A protein surface crowded with carboxylates poses a chemical problem for a binder. Acidic side chains give up their water reluctantly, so a partner must compensate those it covers while also fitting the nonpolar groups between them. The surface studied here belongs to an ADF-H domain-containing protein from Streptomycetaceae, and the binder was a 117-residue nanobody. All structures were predicted, and every change in binding came from computation rather than measurement.

The target sequence: MVIVDKSGTAETYDDFLDQLPADEPRFVVYDLAFTVGGGERRKISLISWCPEGTTTKLRMVHSSTYNQVRNVLDGVAMYVQATDISDVEYSELVSRAS

The starting nanobody: QVQLQESGGGLVQPGGSLRLSCAASGSISSFSSIGWYRQAPGKQRELVAAILSSGRTYYADSVKGRFTISRDNAKNTVYLQMNSLKPEDTAVYYCTARDSEERVRYWGQGTQVTVSS

Computed backbone of the complex, before any changes:
Amino acid sequence: MVIVDKSGTAETYDDFLDQLPADEPRFVVYDLAFTVGGGERRKISLISWCPEGTTTKLRMVHSSTYNQVRNVLDGVAMYVQATDISDVEYSELVSRAS
Amino acid sequence: QVQLQESGGGLVQPGGSLRLSCAASGSISSFSSIGWYRQAPGKQRELVAAILSSGRTYYADSVKGRFTISRDNAKNTVYLQMNSLKPEDTAVYYCTARDSEERVRYWGQGTQVTVSS
Repeated sequence: MVIVDKSGTAETYDDFLDQLPADEPRFVVYDLAFTVGGGERRKISLISWCPEGTTTKLRMVHSSTYNQVRNVLDGVAMYVQATDISDVEYSELVSRAS
Repeated sequence: QVQLQESGGGLVQPGGSLRLSCAASGSISSFSSIGWYRQAPGKQRELVAAILSSGRTYYADSVKGRFTISRDNAKNTVYLQMNSLKPEDTAVYYCTARDSEERVRYWGQGTQVTVSS
């Protein structure tokens, strides 16, 4: 299990996506910065990354660990479960946060 | 109901090139992602490349610099240009697409790529 703590805006977000492994799960705590109605907003998001190529054993460990991760985190305003890179595009996260 | 049809697989020598095509029965701009997975015998299916609705591309590390994914929205077709092929690239290559609204993933039937001397 790996927890990645990141923050950023649209311009820096693609660097984060390039770090996601195609075949291993991760938990990401991302401090999402975006604009709504001319005002700047931030939401801390927990992203459960479990891509299609994840083995059955790793998928089971990831799933069983999810509740433990949620229980130790404070201030998370948004929870995202992702199995495809399109689930974690910046525009997708902003749509959910808004 | 979406249908994906792969073509372009075959036998090629190491160092050679192939271009795979995936024709979709509907508009590819409506998918959140479309791309390619591959599966060698006895191994898990793994991502090779994807192109997102935004136009952003994503590649597995093992193919970066050798493979290029592209799309032609007018033809509803996605291409995978595979250069500098190696024996470890041998696999069945599957076209796959993800519909963001339905959160449904569609798979093609696969096309065999064999890299052998």

Residues are numbered sequentially along each chain, without an antibody numbering scheme, and every change was made in the binder.

In the starting model, CDR2 lay across a mixed patch, with L52, R56 and Y58 reaching the target's D14, L17, D18, L20, I85, S86 and E89. CDR1 serines hydrogen-bonded to the target's D84 and S86, while CDR3 arginines paired with its D84 and D87. Framework residues rested against its A22, E52 and T55.

The first mutant, S32K/R103N, left predicted binding about the same. In CDR1, S32 had hydrogen-bonded to the target's S86, where lysine now simply packed. In CDR3, R103 had formed a salt bridge with the target's D87 while lying near its positively charged R96, and asparagine made no steady contact. Losing an attraction and a repulsion together may have cost little, and the binder's R98 gained a salt bridge to D84. The starting design was retained.

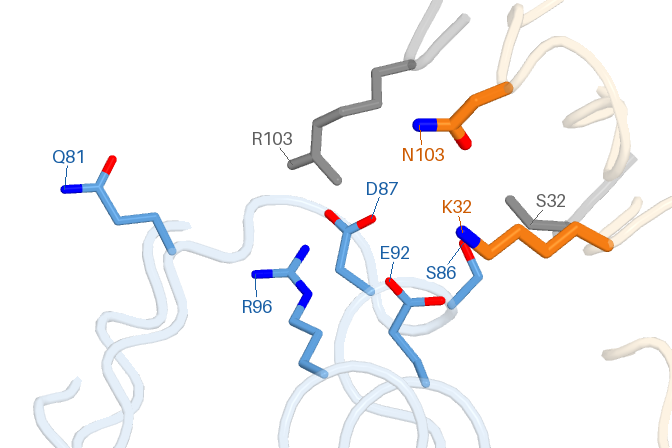
S32K/R103N near the target's S86, D87 and R96, with old side chains in gray, new ones in orange and target residues in blue. Throughout, dashed lines are the polar contacts of just the one model drawn; only those that persist from model to model count as bonds in the text.

R56S/R103W was a poorer predicted binder. R56, in CDR2, had packed against the target's D14 and L17 and formed salt bridges with D14 and D18. The mutant could not be placed reliably, so its contacts were unknown. Serine was probably too short to do the same work, although the bulky tryptophan at 103 may also have contributed.

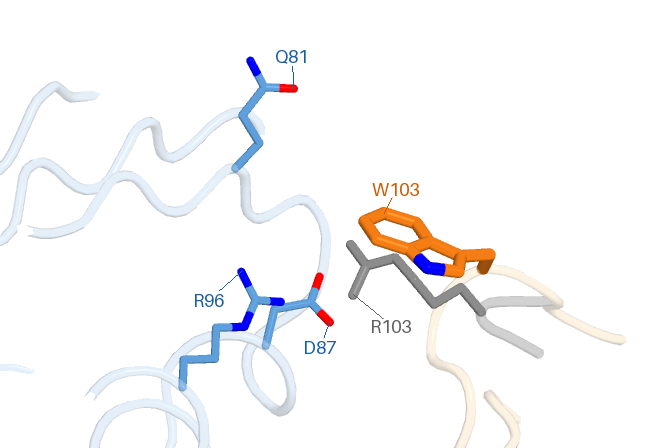
R103W, laid onto the earlier design's pose, beside the target's Q81, D87 and R96.

S53K/R56H came out ahead in the prediction and became the best design so far. Histidine still packed against the target's D14 and hydrogen-bonded to D18, so a compact polar ring could apparently stand in for arginine's salt bridges. Lysine at 53, like the serine before it, only grazed the target's E89, though its charge may have suited the acidic surroundings. The binder's S54 gained a backbone hydrogen bond to E89, and its Y37 stopped packing against the target's E52. Neither change could be credited alone.

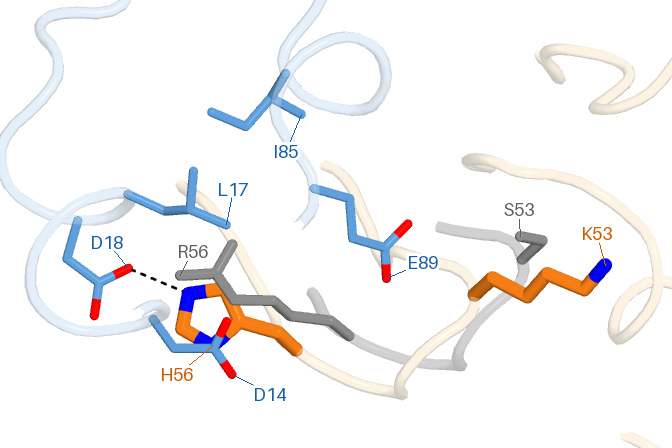
S53K/R56H with the target's D14, L17, D18, I85 and E89.

Y58L was predicted to weaken binding greatly. This CDR2 tyrosine had packed against the target's L17, A22 and I85 and hydrogen-bonded to the backbone of L20 and A22. No dependable pose emerged with leucine, which is hydrophobic but lacks both the broad ring and a hydrogen-bonding group.

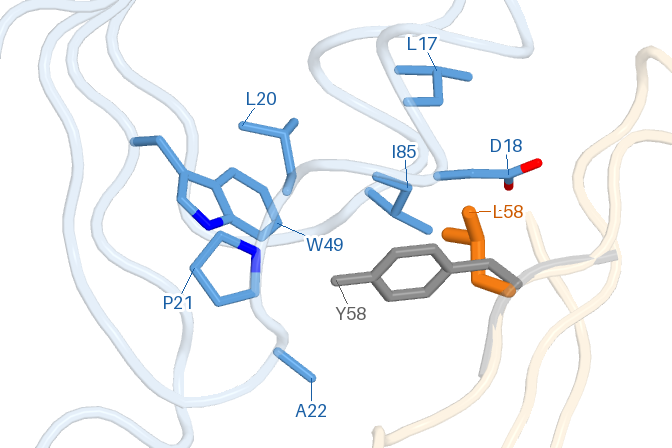
Y58L, superimposed on the earlier pose, among the target's L17, L20, A22 and I85.

S54E also fell far behind in the prediction. The CDR2 serine had hydrogen-bonded to the target's E89 through both side chain and backbone. The mutant's placement was uncertain, but replacing a hydroxyl donor with a carboxylate would be expected to repel that glutamate.

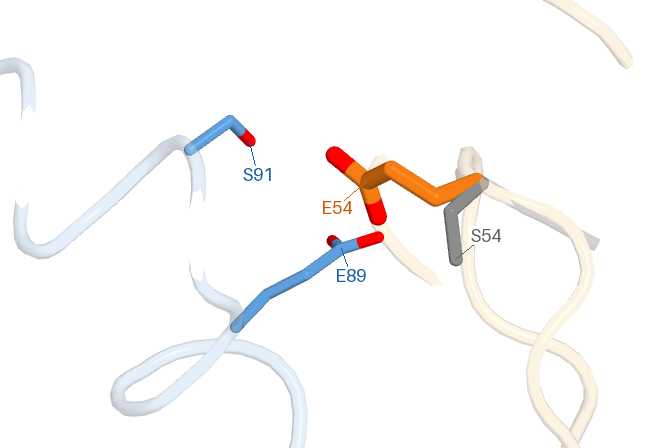
S54E, set on the earlier pose, next to the target's E89 and S91.

With S33E, the nanobody was again a much poorer predicted binder. S33, in CDR1, had hydrogen-bonded to the target's D84. The glutamate mutant gave no trustworthy arrangement, plausibly because it pushed a longer, negative side chain toward an aspartate.

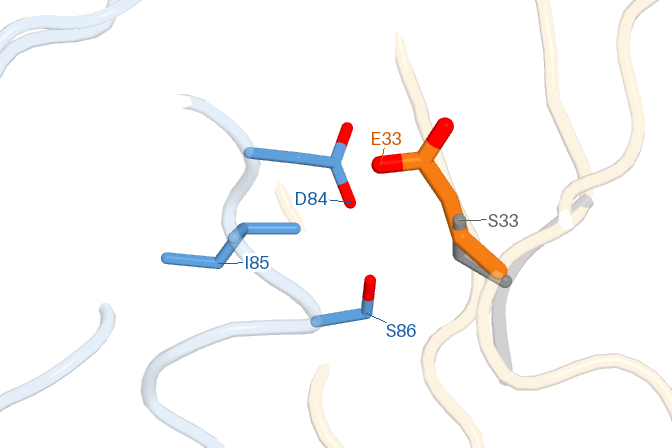
S33E, overlaid on the earlier pose, near the target's D84, I85 and S86.

E101V was predicted to strengthen binding and was carried forward alongside S53K/R56H. Neither side chain at this CDR3 position touched the target consistently, so contacts did not explain the gain. Removing a negative charge may have eased long-range repulsion, or the loop's conformational preferences may have shifted.

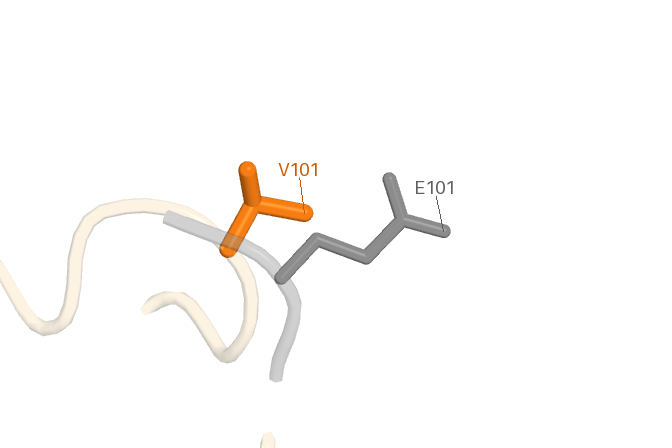
E101V, with no target residue close enough to be drawn.

Y58R came out far behind the best design so far in the prediction. Arginine hydrogen-bonded to the backbone of the target's L17 and L20 and packed against I85, but lacked tyrosine's packing against L17 and A22. Three hydrogen bonds disappeared elsewhere, from the binder's Y37, S54 and K64 to the target's E52, E89 and D18, respectively. Even on an acidic target, a flexible cation seemed ill suited to this largely nonpolar spot.

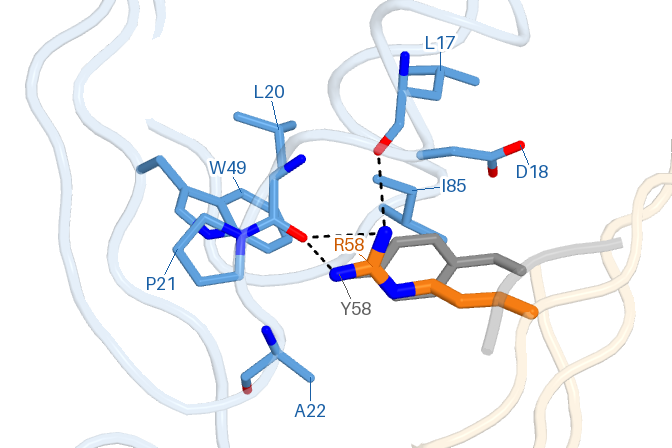
Y58R among the target's L17, L20, A22 and I85.

L52I/H56G greatly weakened predicted binding. In CDR2, L52 had packed against the target's I85, S86 and E89, while H56 had engaged D14 and D18. The model settled on no convincing pose. Glycine removed one side chain entirely and isoleucine reshaped the other, so either could have been responsible.

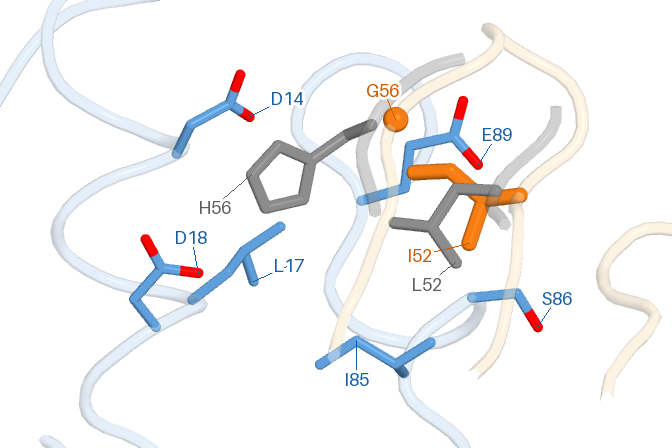
L52I/H56G with the target's D14, D18, I85, S86 and E89.

Y58W was a better predicted binder and became the best design so far. Tryptophan kept tyrosine's packing against the target's A22 and I85, and hydrogen-bonded to the backbone of L17 in place of L20 and A22. Set beside leucine and arginine, it suggested that this position needed an aromatic ring with a hydrogen-bond donor.

The surrounding interface shifted as well. The binder's Y37 now packed against the target's E52 and moved its hydrogen bond from there to D84, while the binder's Q44 gained packing against G53. In CDR1, S32 and S33 lost their hydrogen bonds to the target's S86 and D84, so those bonds were apparently dispensable.

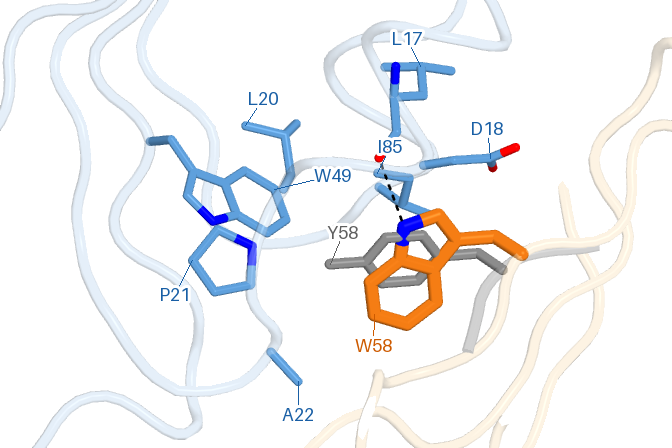
Y58W beside the target's L17, L20, A22 and I85.

The prediction put T57R/R98L ahead, and both changes were kept. At CDR2 position 57, arginine only brushed the target's D18, as threonine had. In CDR3, leucine gave up R98's hydrogen bond to the target's S86 and salt bridge to D87, leaving only a faint contact with S86. The contacts offered no explanation for the improvement, and the two changes were not separated. An exposed salt bridge can be worth little once the cost of shedding water is paid.

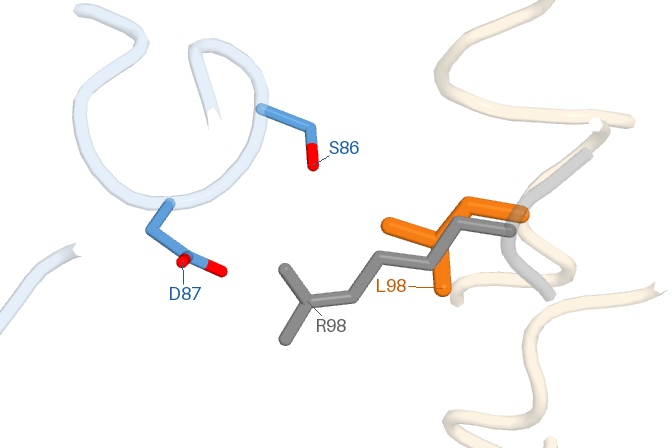
R98L near the target's S86 and D87.

H56N was predicted to weaken binding sharply. Histidine had still been packing against the target's D14 and hydrogen-bonding to D18, whereas the asparagine mutant could not be positioned with confidence. Asparagine can donate hydrogen bonds too, so reach and packing surface probably mattered. This agreed with the earlier mutants, in which arginine and histidine had fared better than serine or glycine.

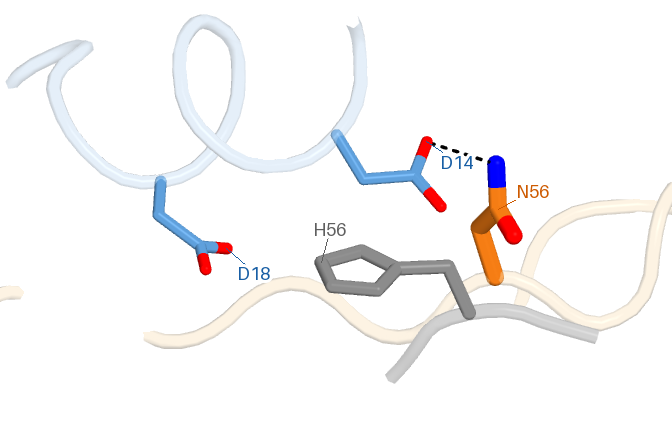
H56N, placed on the earlier pose, facing the target's D14 and D18.

S32D made no appreciable difference to predicted binding and was not kept. By then this CDR1 serine only skimmed the target's E89, and aspartate made no lasting contact. An added acid seemed tolerable at the edge of the interface.

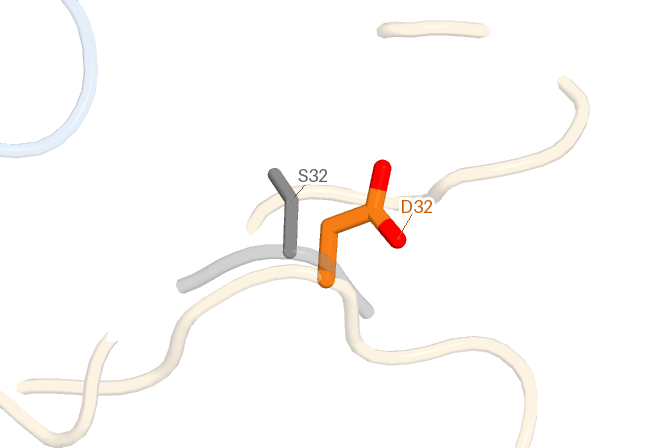
S32D, with no target residue near enough to be shown.

V104G came out about level in the prediction and was likewise set aside. Neither valine nor glycine at this CDR3 position made steady contact with the target, so there was little packing against it to lose.

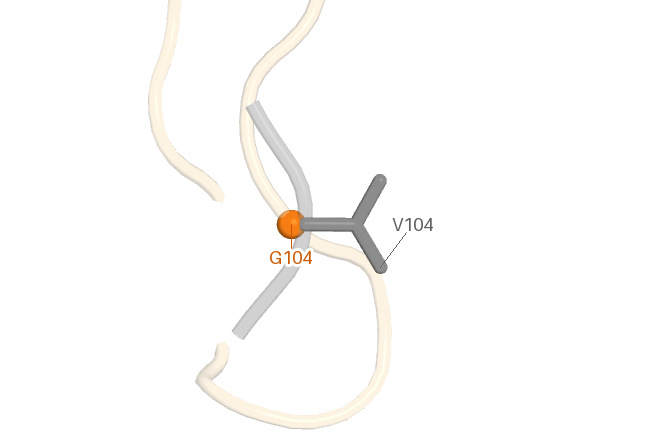
V104G, with no target residue within drawing distance.

L52I, now on its own, was a far poorer predicted binder. Both leucine and isoleucine packed against the target's E89, but the binder's R105 lost its hydrogen bond to S86. That modest difference hardly accounted for so large an effect. Isoleucine branches closer to the backbone and may have altered how CDR2 sat, which could also have hurt the earlier L52I/H56G mutant.

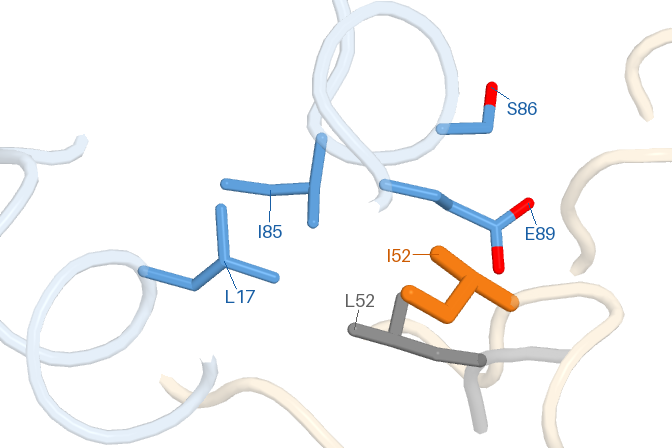
L52I with the target's L17, I85, S86 and E89.

F31L/S32D left predicted binding essentially unchanged and was not adopted. Neither phenylalanine nor leucine at CDR1 position 31 held a contact with the target, and aspartate again dropped serine's faint touch on the target's E89. The binder's S33 gained a hydrogen bond to E89 without evident benefit.

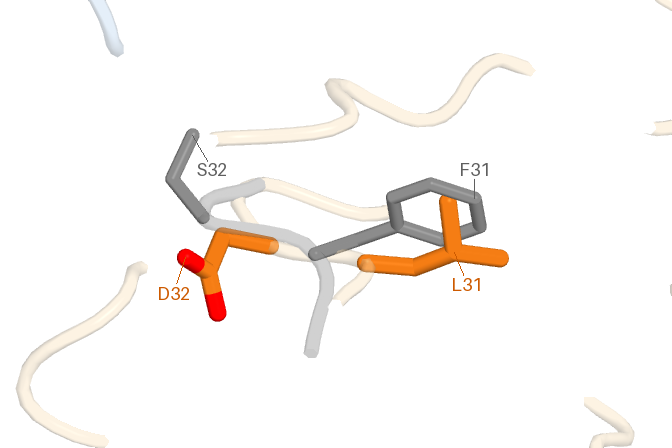
F31L/S32D, with no target residue close enough to appear.

The best design overall carried S53K/R56H/T57R/Y58W/R98L/E101V. It was a far better predicted binder than the starting nanobody, and its interface was modelled with confidence.

The final sequence: QVQLQESGGGLVQPGGSLRLSCAASGSISSFSSIGWYRQAPGKQRELVAAILKSGHRWYADSVKGRFTISRDNAKNTVYLQMNSLKPEDTAVYYCTALDSVERVRYWGQGTQVTVSS

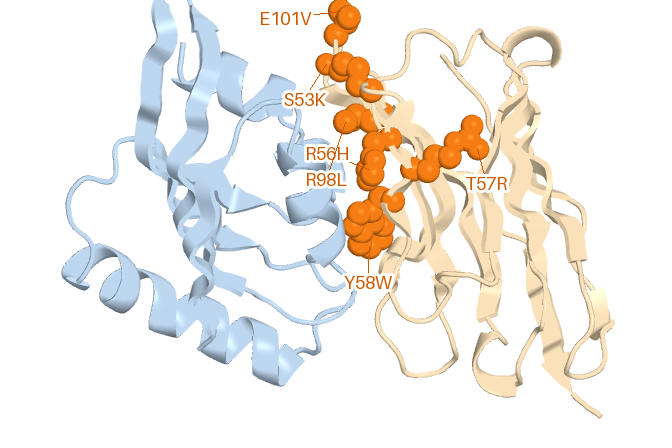
The whole final complex, with the target in pale blue, the binder in pale orange and side chains that differ from the start as orange spheres.

Taken together, the predictions favored an interface built around CDR2. At binder position 58 they favored an aromatic donor, best of all tryptophan, covering the target's L17, A22 and I85 and bonding to its backbone. Position 56 was suited by histidine, polar and large enough to engage both D14 and D18. Position 52 called for leucine against the target's E89, and position 54 for a small donor such as serine, which in the final model bonded to D14.

Supporting contacts, never tested by mutation, came from the binder's Y37, Q44, R45 and L47 against the target's E52, G53, D84 and I85, and from its R105 against D84 and S86. Binder positions 31, 32 and 104 tolerated the changes tried, and valine was preferred to glutamate at 101. The predictions argued against glutamate at 33 or 54, smaller side chains at 56, isoleucine at 52, and leucine or arginine at 58. Even on this acidic surface, they favored well-fitted rings and hydrogen bonds over simply collecting salt bridges.